# Fitting a minibinder to a putative gamma-glutamylcyclotransferase

The binder covers a surface of strands, exposed loops and helices, where aromatic side chains lie among acidic ones. This surface belongs to a putative gamma-glutamylcyclotransferase from Alphaproteobacteria. Every structure and outcome here is a computed prediction, and nothing has been measured in an assay.

Target sequence: MSTRYFFFGTLMDRDVLELVLARPVSDDRFEPATLDGYRRVRVWKDSFPMLIADPQSAVDGIVYQTRNADEDARVLFFEDFDYGLLPCRPRTADGEVDAMFCGIDTSVAPSDEVWTLEAWARRHKAGFLRLSEIYMNCFGRMTTEEAEPIWEKGRRELMAQGLIQLPPERISDDRGNGAG

Starting binder, 93 residues: MSEEERRRALREIIEALERMIAAVDRGDREAFEKAFEEFMKKFNELNPRNAPNIRLHIKMFMDNPEQLKVFLKMVLAAIRRQLHGGHRRRRGS

Folding the sequences together gives this model.
């Protein structure tokens, strides 16, 4: 059994997806799609995106179907989604389809910055891939909870080396106390 | 905020979410609205930058009880995870 996903963030990048699935994806189908009712911003103090509910907006992403349950397990381990996925109905060239997407994470906070894959790839992809490789080495050997310290240690080390750099946060009247 | 204070706030959020879910199951709008405001008050103390987004999600789902329950259960699981394991990291999809 496999799952159809709507990807709106880093898993749209072919190198990230290949790392997560541990195989080439060049022969796979990636279907452009749009999900109404959301806009996409960078997560406060991080490089990856989150969705903001916004009835007047839409997000461009891809629809992608995994091959089997083992690939689903890899995606869920990478996204750390043991609390579930949300259903959605993105629009493709052939109409709306039923898909699942990584829902809203209550542990993060939005920045004011619009997120795009192209800007992320220029600024953040190389460091993100290095960290993701360290983390995905844990798949099949431990739980996501056990792997969290490994992610955090790798992130700190890569930041100290200058391989991960985070954008400065805007200081404005819209002062949040979100996750730091 | 101390770790003890954070854990207490997370437990209060869990209790409010459980009452919201139960109210959806019973169709009890008044109980839902009371628990919803209790939830939002405590969530805003923990994550003020994301609180408006969470409020809007819940409001968007109010006319579809099945979708609302899916969302509330996902939030409940995420908060329970925070209580047991501390902070989460997101990779984004």

The binder's third helix and the loop before it lie along target residues 51–53 and 105–110. Its fourth helix crosses target Tyr83, Leu86 and Ile104, and its arginine-rich tail reaches toward target Phe78 and Trp151. Each variant is built on the running best, initially this starting design.

## The third helix and the tail

Should Asn50→Phe + Leu56→Phe + Arg90→Glu + Arg91→Phe be avoided?

Result: Yes, predicted binding drops sharply. Binder Asn50 hydrogen-bonds to the backbone of target Asp105 and Val108, which phenylalanine's ring cannot do. Phe56 adds a contact with target Pro55, but both replaced tail residues lose their hold, including Arg90's salt bridge to target Asp105. The blame cannot be assigned to one change.

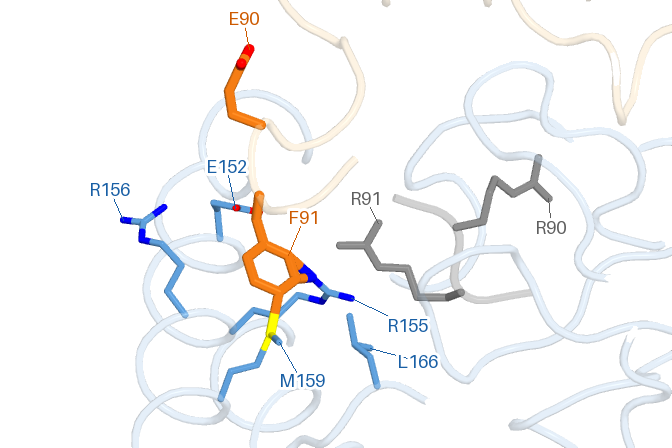
Arg91→Phe + Arg90→Glu with target Glu152, Arg155 and Arg156, the old binder laid onto the new pose; old side chains are gray, new ones orange and target residues blue. In every panel, a dashed line is a polar contact in that particular model; the description keeps to bonds found in a majority of the models.

Does Glu12→Ala + Phe43→Tyr + Arg80→Glu + His84→Ser strengthen the binder's predicted hold?

Result: No, modelled binding stays roughly where it was. Tyr43 keeps phenylalanine's contact with target Thr106 and adds a hydrogen bond to its backbone, without evident benefit. The other changed positions make no lasting target contact before or after.

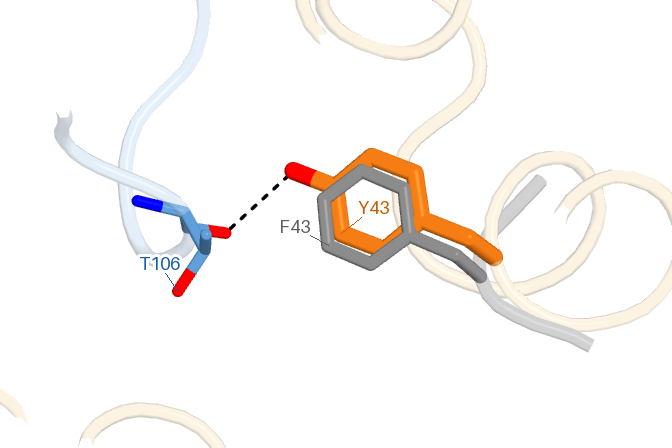
Phe43→Tyr beside target Thr106.

Assuming Arg49→Ser + Met60→Ile + Met74→Leu + Arg91→Ser were built, would it beat the running best?

Result: Probably not; they are predicted to be even. Ser49 trades target Trp44, Ala109 and Asp112 for Arg175. Ser91 keeps target Phe78 but loses Tyr135 and Trp151, so neither arginine seems essential. Leu74 preserves greasy contact with target Tyr83 and Leu86, while position 60 remains peripheral.

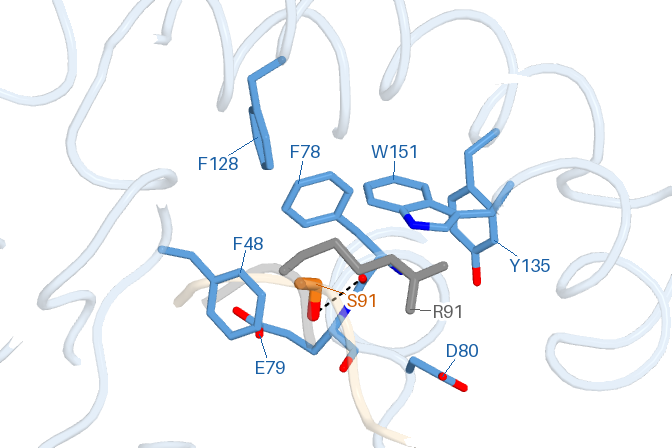
Arg91→Ser with target Phe78, Tyr135 and Trp151.

## Where the third and fourth helices meet the target

Does His57→Gln + Gln67→Met reduce predicted binding?

Result: No, it increases modelled binding. His57 rests against target Tyr38 and Ala53, whereas Gln57's flexible amide hydrogen-bonds to the backbone of target Gly103. Position 67, previously without steady contact, now lays methionine against target Pro87, a plausible nonpolar match. Either change could be responsible, and both enter the running best.

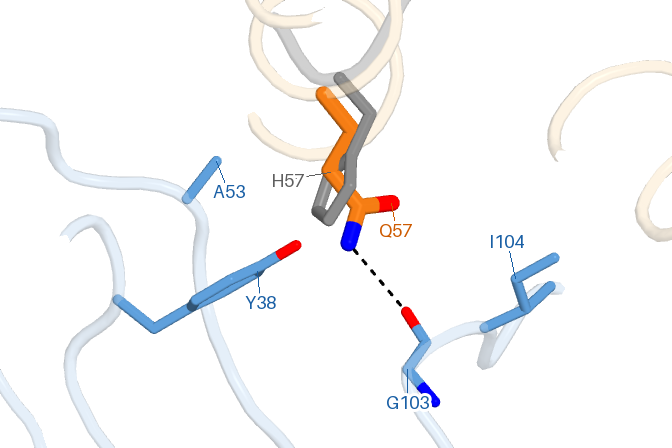
His57→Gln with target Tyr38, Ala53 and Gly103.

How would binding shift if the binder took on Gln57→Tyr + Arg81→Ser?

Result: It is predicted to stay put. Tyr57 keeps the bond to target Gly103, adds one to Leu51's backbone, and touches Tyr38, Ala53 and Ile104. Ser81 replaces salt bridges to target Asp80 and Asp82 with a hydrogen bond to Asp82. Gain and loss may cancel.

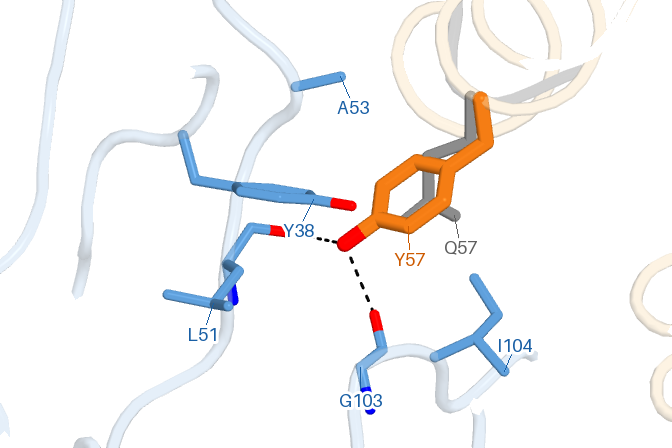
Gln57→Tyr among target Tyr38, Leu51, Gly103 and Ile104.

Would Asn47→Gln + Arg81→Met outcompete the running best?

Result: No, it is predicted to lose. Binder Asn47 bonds to the backbone of both target Thr106 and Val108; the longer glutamine keeps only Thr106. Met81 cannot form arginine's salt bridges and loses steady contact altogether. Since the Ser81 variant also lacks those bridges, their loss may not be the whole explanation.

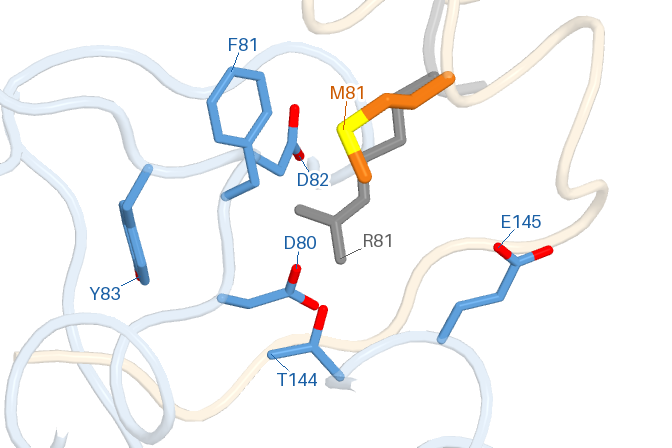
Arg81→Met near target Asp80, Asp82 and Thr144.

Should Leu56→Ile + Phe71→Val be avoided?

Result: Not necessarily; the prediction is neutral. Ile56 sits against target Ala53 just as leucine does. The smaller Val71 lets go of target Leu86 but keeps Ile104, suggesting that this nonpolar patch does not require a ring.

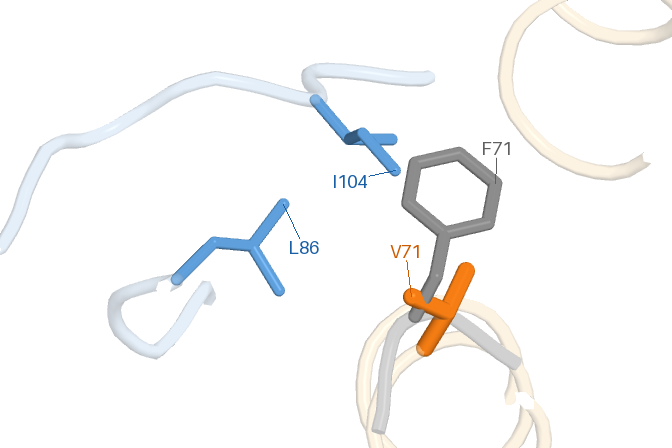
Phe71→Val beside target Leu86 and Ile104.

## The tail's aromatic pocket and the flanking loops

Does Ile79→Met + Arg91→Phe strengthen the predicted hold?

Result: No, computed binding is about level. Met79 makes fuller contact with target Thr106. Phe91 nestles among target Phe78, Phe128, Tyr135 and Trp151, but gives up arginine's salt bridges to Asp80 and Glu148, perhaps an even trade. Phe91 alone therefore seems unlikely to explain the first variant's fall.

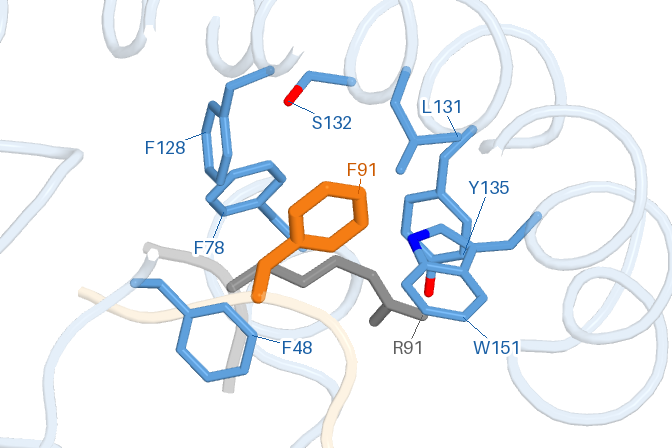
Arg91→Phe among target Phe78, Phe128, Tyr135 and Trp151.

Assuming Arg49→Ser + Leu56→Phe + Ala78→Val + Arg91→Met were built, would it beat the running best?

Result: Probably not; the prediction puts them level. Met91 fits the same aromatic pocket, also reaching target Phe48, and keeps its backbone bond to target Thr10. Ser49 loses target Trp44, Phe56 picks up Pro55, and Val78 contacts Ser107 where alanine touches Tyr83.

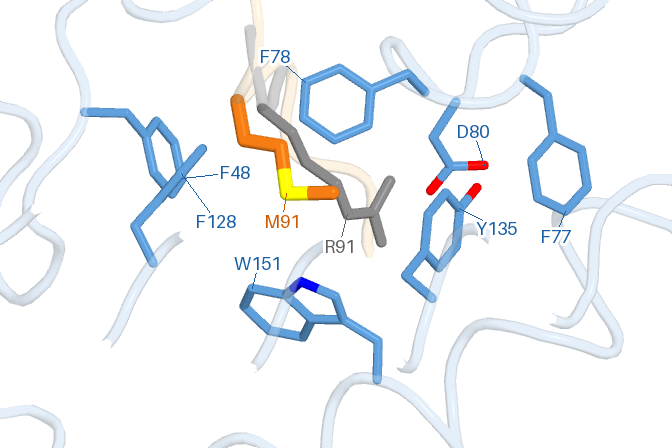
Arg91→Met among target Phe48, Phe78, Phe128 and Trp151.

Does Asn50→Met + Arg90→Pro reduce predicted binding?

Result: Yes, modelled binding falls. Methionine lies along target residues 108–110 but cannot reproduce Asn50's backbone hydrogen bonds, possibly leaving that loop's polar groups unsatisfied. Pro90 still touches target Asp105, without arginine's salt bridge or its bonds to the backbone of Pro49 and Cys102. Either loss could matter.

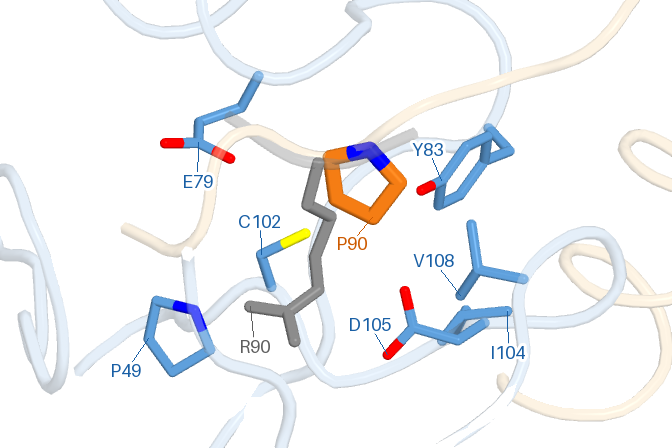
Arg90→Pro with target Pro49, Cys102 and Asp105.

How would binding shift with Arg49→Ser + Phe71→Met?

Result: No real shift is expected. Ser49 leaves target Trp44 and only grazes Ala109 and Pro110, again suggesting that arginine is dispensable here. Met71 covers target Leu86 and Ile104 as phenylalanine does, with a similarly nonpolar side chain.

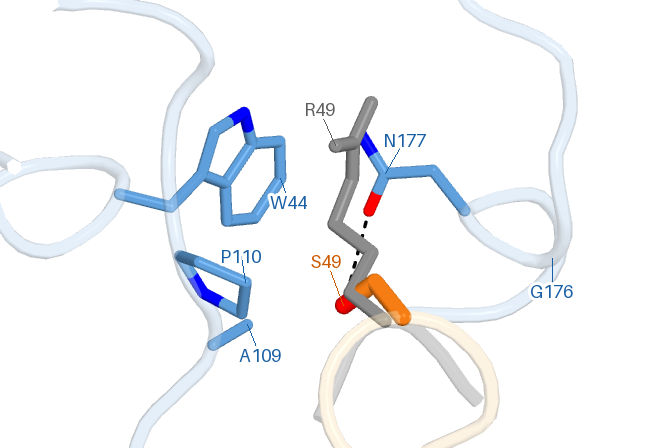
Arg49→Ser near target Trp44, Ala109 and Pro110.

Would Ala78→Ser + Gly86→Arg + Arg89→Pro + Arg91→Met outcompete the running best?

Result: Yes, it is predicted to win. Ser78 keeps alanine's contact with target Tyr83 and adds hydrogen bonds to Thr106. Where glycine makes no steady contact, Arg86 forms salt bridges with target Asp80 and Glu148, the partners that position 91 gives up as methionine settles into the aromatic pocket.

Pro89 rests against target Phe48 and Trp151, sacrificing salt bridges to Asp46 and Glu152 but removing a positive charge near target Arg155. The tail seems better sorted, with charge facing acids and nonpolar groups facing rings. No single change can claim the gain, and all four are carried forward.

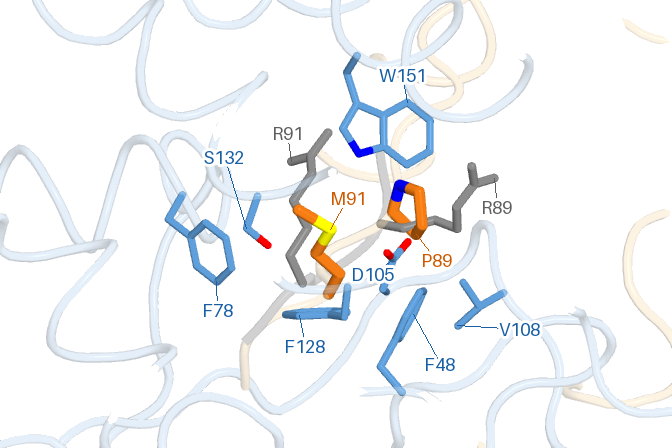
Arg91→Met + Arg89→Pro with target Phe48, Phe78, Phe128 and Trp151.

## The tail and the target's loop around Asp105

Should Arg88→Lys + Arg90→Pro be avoided?

Result: Not necessarily; predicted binding is unchanged. Lys88 keeps most of arginine's contacts, including those with target Glu148 and Trp151, but loses the hydrogen bond to Tyr135. Pro90 drops several hydrogen bonds while staying against target Phe81, Cys102 and Asp105. Its tolerance here casts suspicion on Asn50→Met in the earlier pairing, although the surrounding tail now differs.

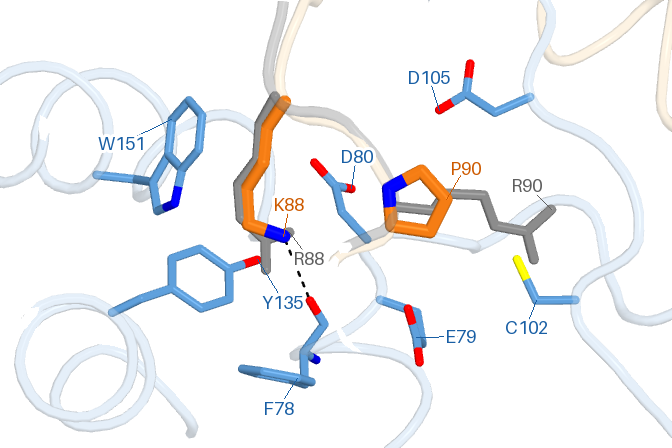
Arg90→Pro + Arg88→Lys with target Cys102, Asp105, Tyr135 and Trp151.

Does Asn50→Asp + Asn53→Gln + Ile79→Leu + Arg90→Asp strengthen the predicted hold?

Result: No, modelled binding gets weaker. Asp50 lacks asparagine's hydrogen-donating amide and loses the bond to target Val108's backbone. Asp90 brings negative charge close to target Glu79 and Asp105. Gln53 preserves the contacts with target Ile52 and Ala53, while Leu79 loosens from Thr106.

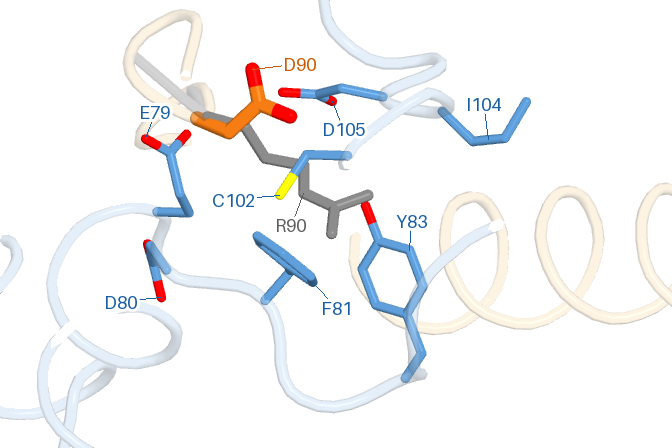
Arg90→Asp near target Glu79 and Asp105.

Assuming Arg49→Lys + Ser93→Asn were built, would it beat the running best?

Result: Probably not; they are expected to tie. Lys49 retains target Trp44 and Ala109 and reaches Asp173. Asn93 adds a bond to target Pro49's backbone, but this position holds target Phe8 and Gly9 largely through its main chain, which may explain why the swap matters little.

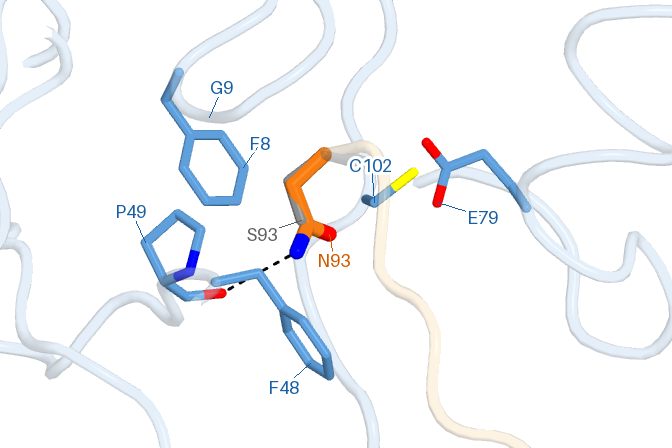
Ser93→Asn with target Phe8, Gly9 and Pro49.

Does Met74→Ala + Ile79→Met + Arg90→Asp + Met91→Pro reduce predicted binding?

Result: No, computed binding holds. Ala74 largely withdraws from target Leu86 and Ile104, and the contacts do not explain why that is tolerated. Met79 stays against target Thr106, and Pro91 keeps methionine's aromatic neighbours. Asp90 again sits near target Glu79, so an acid here is not necessarily costly, which points toward position 50 in the earlier Asp90 variant.

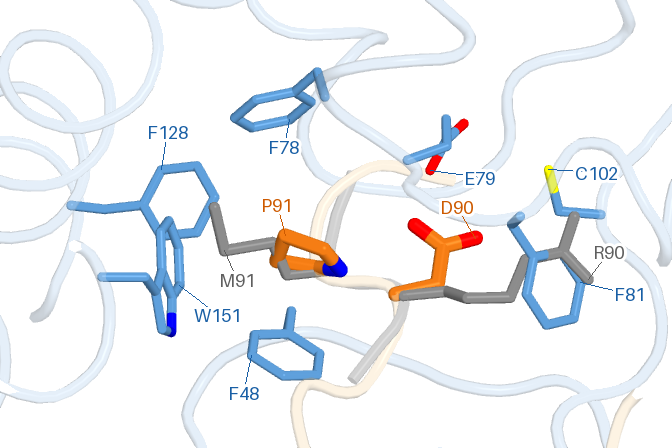
Arg90→Asp + Met91→Pro with target Glu79, Phe78, Phe128 and Trp151.

How would binding shift with Asn47→Arg + Arg49→Glu + Arg88→Tyr + Arg90→Met?

Result: It is predicted to weaken greatly. Arg47, like glutamine before it, loses the bond to target Val108, and Glu49 leaves target Trp44. Tyr88 retains only a backbone bond to target Glu148, while Met90 merely brushes Phe48. Weakening the loop anchor and the tail together may account for so large a fall.

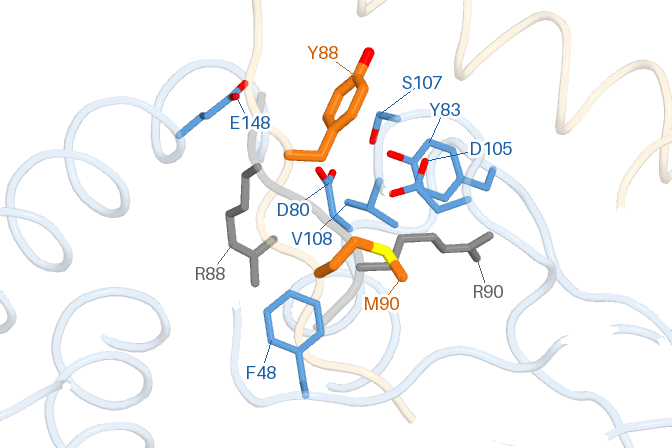
Arg90→Met + Arg88→Tyr with target Phe48, Asp105 and Glu148.

## What this surface wants

The best design overall carries His57→Gln + Gln67→Met + Ala78→Ser + Gly86→Arg + Arg89→Pro + Arg91→Met. It is predicted to bind better than the starting design, with a confidently modelled interface.

Its sequence: MSEEERRRALREIIEALERMIAAVDRGDREAFEKAFEEFMKKFNELNPRNAPNIRLQIKMFMDNPEMLKVFLKMVLASIRRQLHGRHRPRMGS

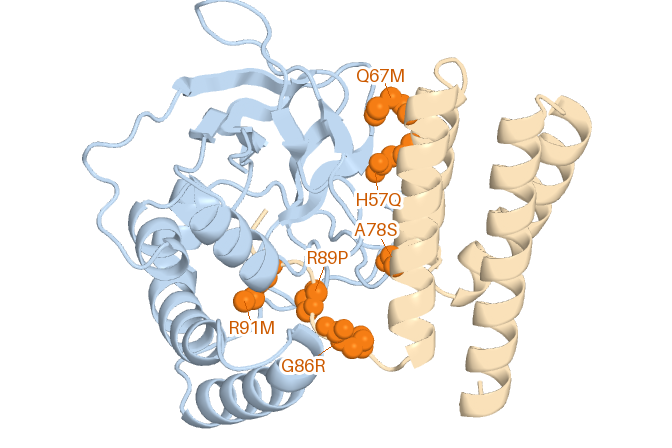
The whole final complex, target pale blue and binder pale orange, with side chains that differ from the start as orange spheres.

The predictions favor short amides at binder positions 47 and 50, bonded to the backbone of the target loop around Thr106 and Val108. Every variant replacing either asparagine fares worse, though always alongside other changes.

Along the fourth helix, they favor nonpolar side chains at 67, 71 and 74, facing target Pro87, Leu86 and Ile104, with latitude in size. A small hydroxyl at 78 suits target Thr106. Gln57 accompanies a predicted gain, but its contact is not steady in the final model, so its role remains uncertain.

Toward the tail, the favored arrangement puts arginines at 81 and 86 beside target Asp80, Asp82 and Glu148, a long basic residue at 88, and nonpolar residues at 89 and 91 against the aromatic rings around Trp151. Positions 49, 56, 90 and 93 accept some variety. What the predictions discourage is replacing the two asparagines, especially while also stripping the tail of its contacts.